# Sequence changes in a minibinder against Cohnella herbarum immunity protein 51

The target was immunity protein 51 of a polymorphic toxin system from Cohnella herbarum.

Target sequence: MNKEGTSDKVITSTQKYAPSPDAESLLPFKWVVHANSVSLILSVGSYKNEVFAERADEGFEGNGYEWGSLAAIFIEEIMPELAAQIQFEPKASMFCAYSTDGEALERFALGFKAACEDDALIRDLFSRAELD

Starting binder: RRRRRRRRRRRRLSPQAKDMHRSIFQKLVDNGGNVDALTDGELLIMRAFKKDNPEELAQVYREVIAAQ

Here is the predicted structure of the unmutated complex.
Amino acid sequence: MNKEGTSDKVITSTQKYAPSPDAESLLPFKWVVHANSVSLILSVGSYKNEVFAERADEGFEGNGYEWGSLAAIFIEEIMPELAAQIQFEPKASMFCAYSTDGEALERFALGFKAACEDDALIRDLFSRAELD
Amino acid sequence: RRRRRRRRRRRRLSPQAKDMHRSIFQKLVDNGGNVDALTDGELLIMRAFKKDNPEELAQVYREVIAAQ
Repeated sequence: MNKEGTSDKVITSTQKYAPSPDAESLLPFKWVVHANSVSLILSVGSYKNEVFAERADEGFEGNGYEWGSLAAIFIEEIMPELAAQIQFEPKASMFCAYSTDGEALERFALGFKAACEDDALIRDLFSRAELD
Repeated sequence: RRRRRRRRRRRRLSPQAKDMHRSIFQKLVDNGGNVDALTDGELLIMRAFKKDNPEELAQVYREVIAAQ
């Protein structure tokens, strides 16, 4: 078994990206590794759904597109340095953010999860979201 | 009444989203088509993308099969 001087080789030989070091703390978001990218995903409809429900009269239903809009506002206002590295691939049932830059996505994941857990912050960010 | 959210455009898959699914499909093929080899996250991604982009996803799968 090859180690120490090869610790970074363990990652590069069979899997280009490491699993998230904080995967449990990111729940309910899930970290998914692919051959050439990483994804942060959320099956929508439960987690923080009350935030979207407060604007249901405007047509928000908490779908993956709306989660993507919220995440985009978070990046723009809180972590704008990540804007070039983070892309979204929303679906009706799923929020999906992805990047080929694993460090950038990890910073986004930790920051966005923390923002979601801050009720005042996340509601303030969401107040600027538009239906699209 | 306007259900713009229901009519929400199915965006075409980006090249990176297609590559994401090539990775998942390759793992599936490498394991003999056994979906139990996929993680919960990979399964969730496939289900959501199949629901929203079934034709494009099917094409990615055919490309993976053809490349074997």

All structures and binding outcomes here were computed, not measured.

## Q16M and L43Y

In the binder's first helix, Gln16 lay against target Tyr98, while Leu43 in the second had no lasting contact. The predicted consequence for complex formation was a gain, making this mutant the running best. Met16 reached target Gln87 as well as Tyr98, and Tyr43 made no regular contact. A flexible, nonpolar side chain probably suited the aromatic ring, though neither change was tested alone.

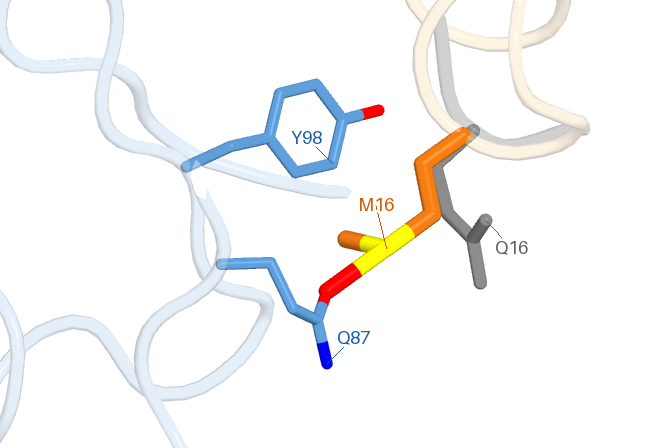
Q16M beside target Gln87 and Tyr98, with the old side chain gray, the new one orange and target residues blue. The close-ups each come from a single predicted structure, whose polar contacts are dashed; the text goes by what most predictions agree on, which may be fewer bonds.

## R5Y and D19Q

Binder Arg5 sat in a loop off the interface, and Asp19 in helix 1 grazed target Asn36. Predicted affinity declined, so both changes were dropped. The binder shifted, but Tyr5 found no partner and Gln19 still only grazed Asn36, leaving the loss unexplained.

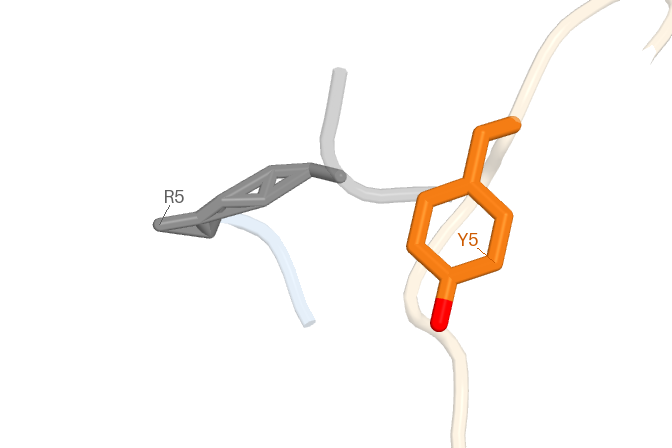
R5Y, with the old binder overlaid on the new pose.

## R5T and K27R

Neither binder Arg5 nor Lys27 in helix 1 touched the target consistently. Modelled binding came out about level with the running best, which stayed. The new residues also lacked contacts, and a salt bridge between binder Arg8 and target Asp132 brought no evident net benefit.

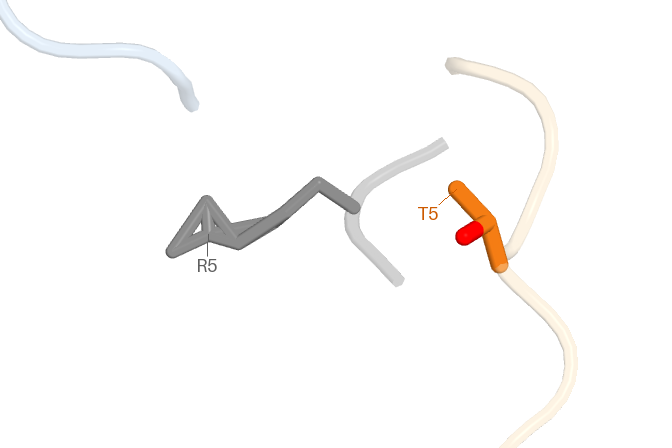
R5T, with the old binder overlaid on the new pose.

## G41L and E42V

In binder helix 2, Gly41 brushed target Val32 and Ile41, and Glu42 brushed target Val32 and Val33. Together, the changes appeared to disfavor binding strongly in the prediction and were discarded. Leu41 pressed against target Lys30 and Val32, but helix 1 lost contacts with target His34, Ala35 and Tyr98. The added bulk may have levered that helix out of place.

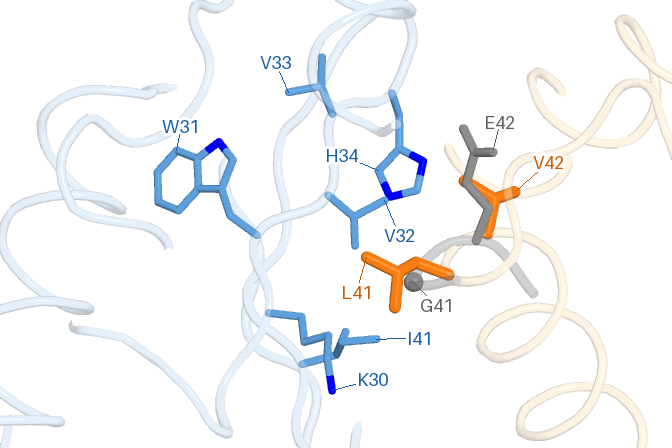
G41L and E42V near target Lys30 through His34 and Ile41.

## S14V and D30K

Binder loop residue Ser14 hydrogen-bonded to target Glu89 through both backbone and side chain, while Asp30 in helix 1 had no partner. The mutant was predicted to bind far less tightly and was set aside. Val14 lost both bonds, and binder Ile24 left target His34. Removing the hydroxyl that paired with the carboxylate was the likeliest cause, although D30K may have contributed.

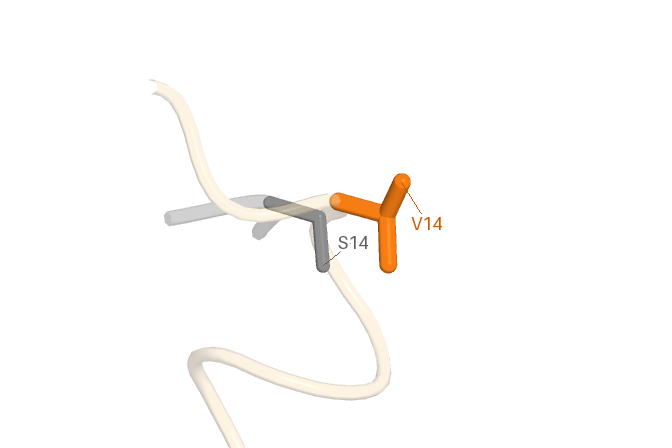
S14V, with the old binder overlaid on the new pose.

## L44I and F49Y

On binder helix 2, Leu44 rested on target Lys30, and Phe49 on target Glu89 and Lys91. Computed target engagement was reduced, and neither change was kept. Ile44 added target Ile41, Ser43 and Met94, while Tyr49 hydrogen-bonded to Glu89 and reached Met94. These extra contacts did not explain the loss, though partly burying a hydroxyl can cost more than its bond repays.

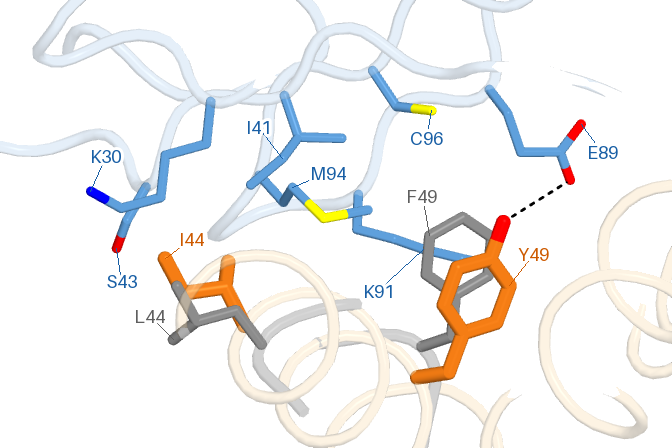
L44I and F49Y among target Lys30, Ile41, Ser43, Glu89, Lys91 and Met94.

## A37Q and A48F

Binder Ala37 lay in a loop off the interface, and Ala48 in helix 2 touched target Met94. The prediction was a large loss in complex formation, so the running best stood. Phe48 contacted target Ser93 and Met94, and Gln37 stayed unengaged. The ring may have been too bulky for this spot, but the contacts gave no clear cause.

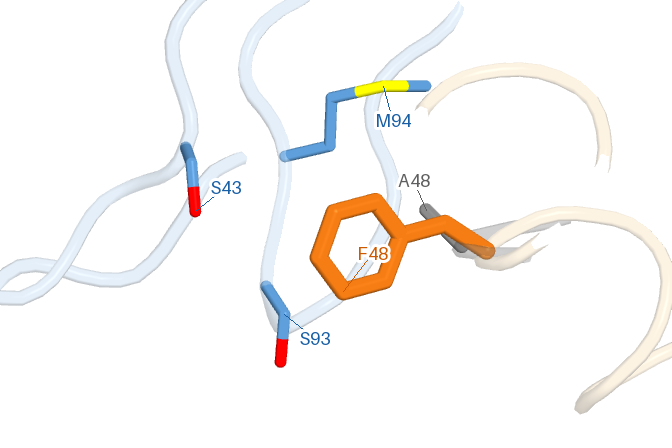
A48F near target Ser43, Ser93 and Met94.

## G32S and F49K

Binder Gly32 was a loop residue without target contacts, whereas Phe49 lay against target Glu89 and Lys91. Predicted affinity fell steeply, and the mutant was dropped. It could not be placed reliably on the target. Lysine may have cost a nonpolar surface and repelled Lys91, or the loop may have needed glycine's flexibility.

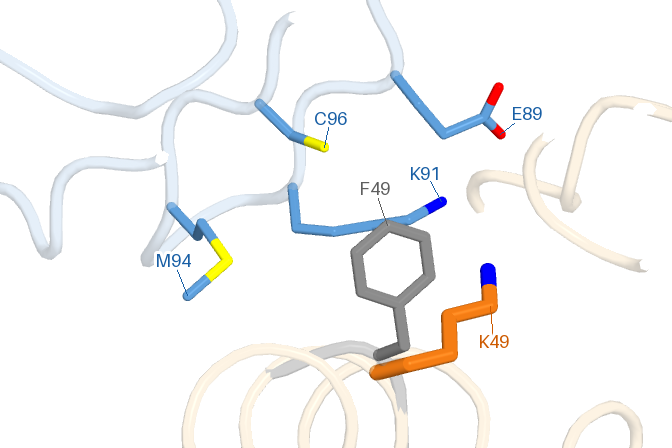
F49K overlaid on the earlier pose, near target Glu89, Lys91, Met94 and Cys96.

## E42Q and I65L

Binder Glu42 skimmed target Val32 and Val33, and Ile65 in helix 3 was outside the interface. Modelled binding showed a loss relative to the running best, which remained. Gln42 kept the same faint contacts and Leu65 made none. The missing charge or altered packing within the binder might have mattered, but the interface offered no explanation.

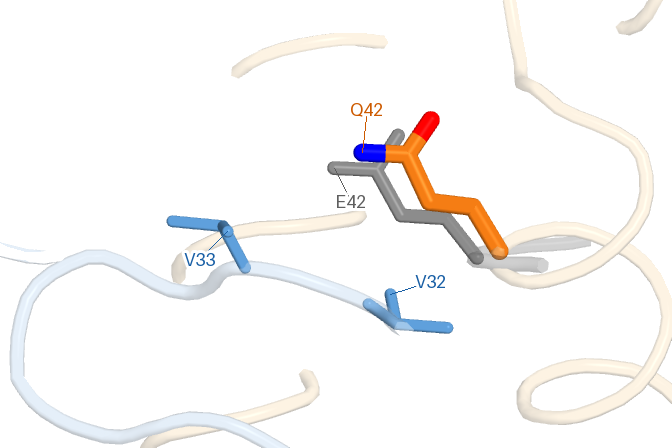
E42Q beside target Val32 and Val33.

## A17R and K27E

In binder helix 1, Ala17 sat against target Glu89, and Lys27 had no partner. The pair was predicted to disfavor binding heavily and was not retained. Arg17 formed a salt bridge with Glu89, but binder Ser14 lost its side-chain hydrogen bond to that residue. Arginine may have displaced a better-placed partner, although the charge reversal at 27, still off the interface, could also have hurt.

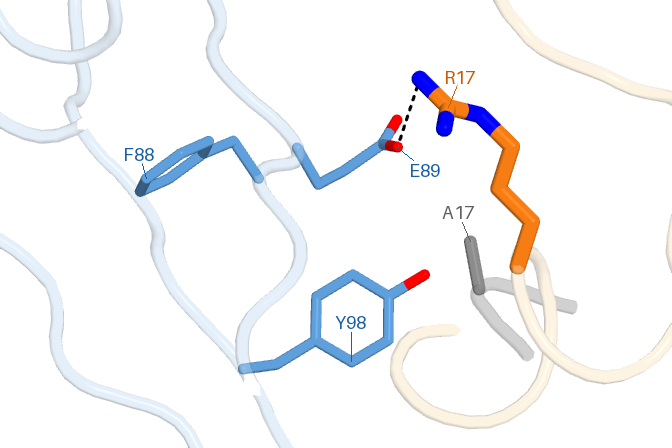
A17R near target Phe88, Glu89 and Tyr98, with the old binder overlaid on the new pose.

## G32Y and F49Y

These changes again replaced the binder's noncontacting Gly32 and its Phe49, which leaned on target Glu89 and Lys91. The mutant was computed to bind much less tightly and was rejected. Tyr49 bonded to the Glu89 backbone and reached target Met94, while binder Met20 left target Tyr98. Every replacement at 49 had added polarity and accompanied a loss, suggesting a preference for phenylalanine. Both larger losses also removed Gly32, which may shape its loop.

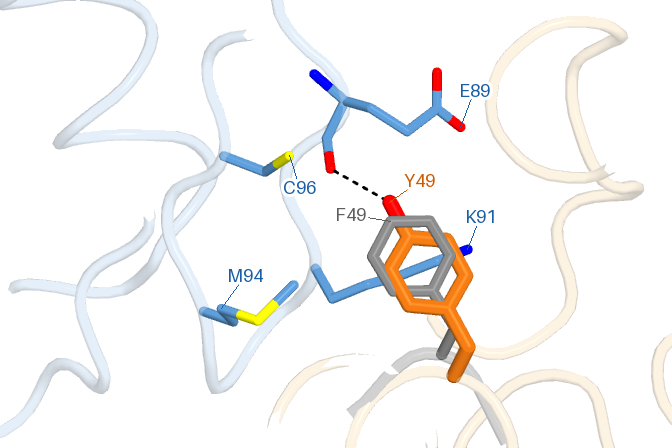
F49Y near target Glu89, Lys91, Met94 and Cys96.

## R5E and E42R

Binder Arg5 had no regular contact, and Glu42 lightly touched target Val32 and Val33. Predicted engagement was greatly reduced, and both charge reversals were dropped. No dependable arrangement of the complex emerged. All the mutants lacking Glu42 fared worse, hinting that its negative charge mattered, though each carried a second change.

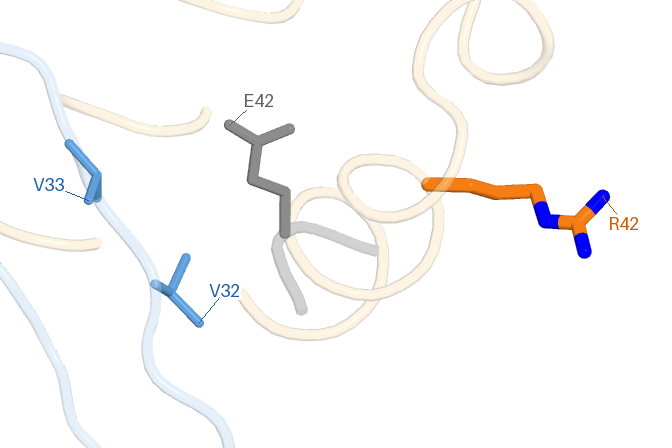
E42R overlaid on the earlier pose, beside target Val32 and Val33.

## S23A and L28I

In binder helix 1, Ser23 hydrogen-bonded to the backbone of target Ala35, while Leu28 stayed off the target. The computed consequence for complex formation was a loss, leaving the running best unchanged. Ala23 only grazed Ala35, and binder Ile24 slipped off target His34. The serine hydroxyl probably helped hold this part of the helix in place.

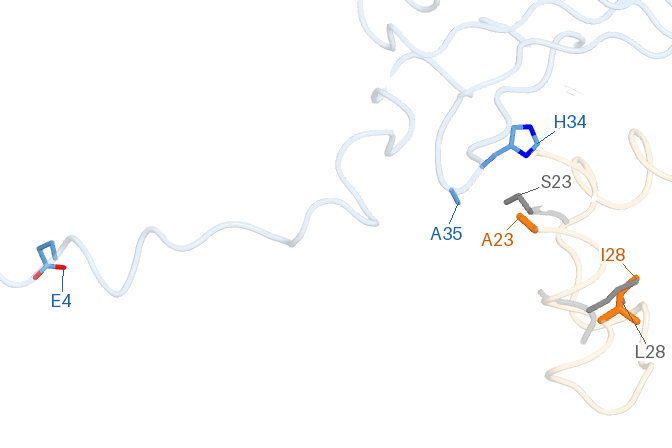
S23A and L28I with target Glu4, His34 and Ala35.

## N31H and D52E

Binder Asn31 in helix 1 had no target partner. Asp52 in helix 2 touched target Lys91 and bonded to the backbone of target Ala92. Predicted affinity improved, and this mutant became the running best. Glu52 kept both interactions and added a hydrogen bond to target Tyr65, plausibly because its extra methylene extended its reach. Elsewhere, binder Asp19, Met20 and Leu44 gained target Tyr98, Cys96 and Ile41, respectively. His31 made no lasting contact, but an indirect contribution remained possible.

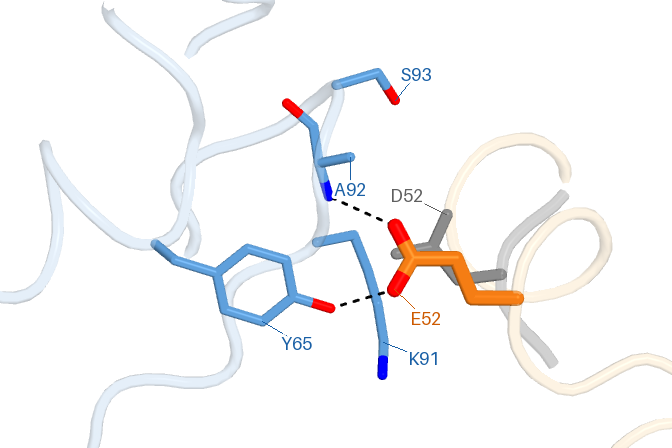
D52E with target Tyr65, Lys91, Ala92 and Ser93.

## L44Q and I45F

On binder helix 2, Leu44 contacted target Lys30 and Ile41, and Ile45 nestled among target Val32, Ile41 and Met94. Modelled binding fell below the running best, so neither change stayed. Gln44 lost Ile41, and Phe45 traded Val32 for target His34. Binder Met16, Asp19 and Met20 also lost target Gln87, Tyr98 and Cys96, respectively. This largely nonpolar patch seemed better matched by aliphatic side chains than by an amide and a ring.

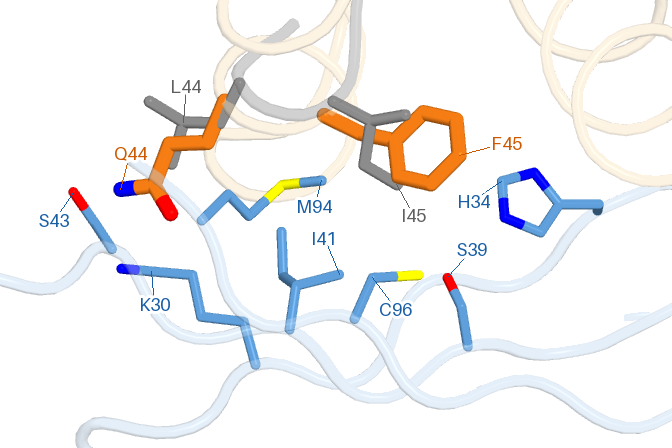
L44Q and I45F near target Lys30, His34, Ile41 and Met94.

## M16A and I24K

In binder helix 1, Met16 spanned target Gln87 and Tyr98, and Ile24 rested on target His34. Together, the changes were predicted to disfavor binding strongly and were discarded. Ala16 kept only Tyr98. Lys24 retained His34 and bonded to the backbone of target Val33, but binder Ser23 and Asp19 lost their bonds to target Ala35 and Tyr98. Shorter reach at 16 and a new charge at 24 may both have unsettled the helix.

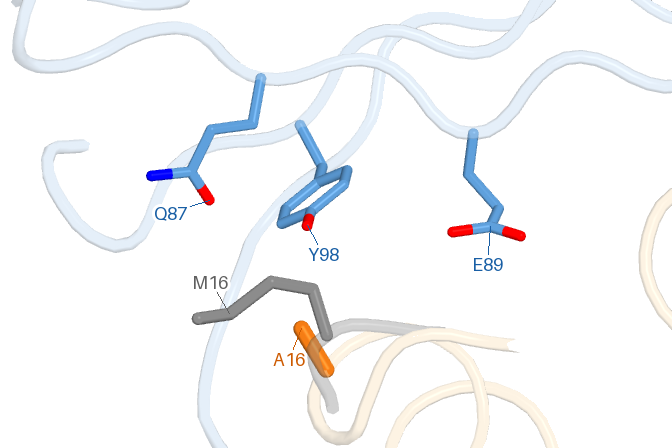
M16A near target Gln87, Glu89 and Tyr98.

## A17T and I45F

Binder Ala17 now only brushed target Glu89, while Ile45 sat on target Val32, Ile41 and Met94. The mutant was predicted to bind less tightly and was not kept. Thr17 hydrogen-bonded to Glu89, but Phe45 again swapped Val32 for target His34, and helix 1 shed the same contacts as in the L44Q and I45F mutant. That repetition pointed to the larger ring repositioning the binder.

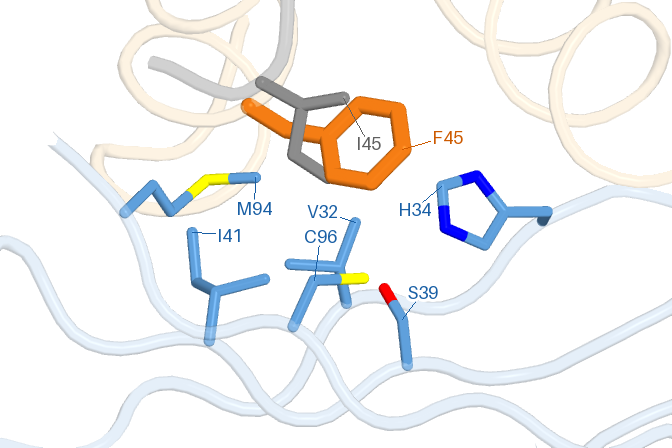
I45F among target Val32, His34, Ile41 and Met94.

## The best design and what the target favors

The best design carried Q16M, N31H, L43Y and D52E, and its predicted binding was far better than that of the starting binder.

Final sequence: RRRRRRRRRRRRLSPMAKDMHRSIFQKLVDHGGNVDALTDGEYLIMRAFKKENPEELAQVYREVIAAQ

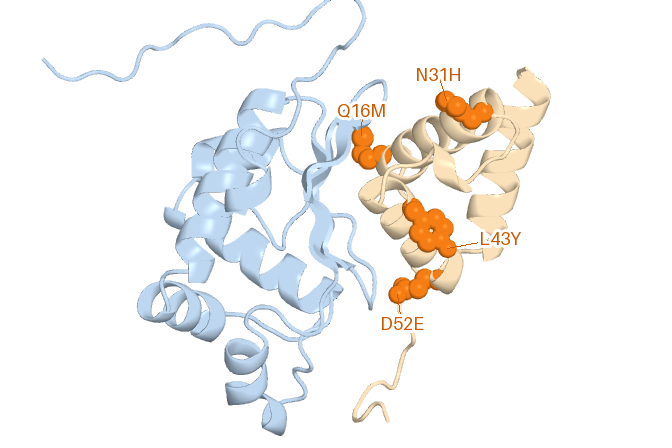
The final complex, with the target pale blue, the binder pale orange and side chains that differ from the start as orange spheres.

The predictions favored two binder helices laying nonpolar side chains across the target's strands. On helix 1, flexible Met16 and Met20 shared target Tyr98, and Met20 and Ile24 covered target His34. On helix 2, aliphatic Leu44 and Ile45 covered target Lys30, Val32, Ile41 and Met94, with small Ala48 and aromatic Phe49 against target Lys91 and Met94.

Around that core, they favored polar groups of suitable length: binder Ser14 for target Glu89, Asp19 for target Tyr98, Ser23 for the target Ala35 backbone, Asn53 for target Lys91, and the longer Glu52 for target Tyr65 and the Ala92 backbone.

They argued against extra bulk at binder positions 17, 41, 45 and 48, added polarity at 24, 44 and 49, and losing either anchoring serine, Gly32 or Glu42. Because changes came in pairs, each of these preferences is an inference. A new contact was a poor guide by itself, since it often came at the cost of existing ones elsewhere.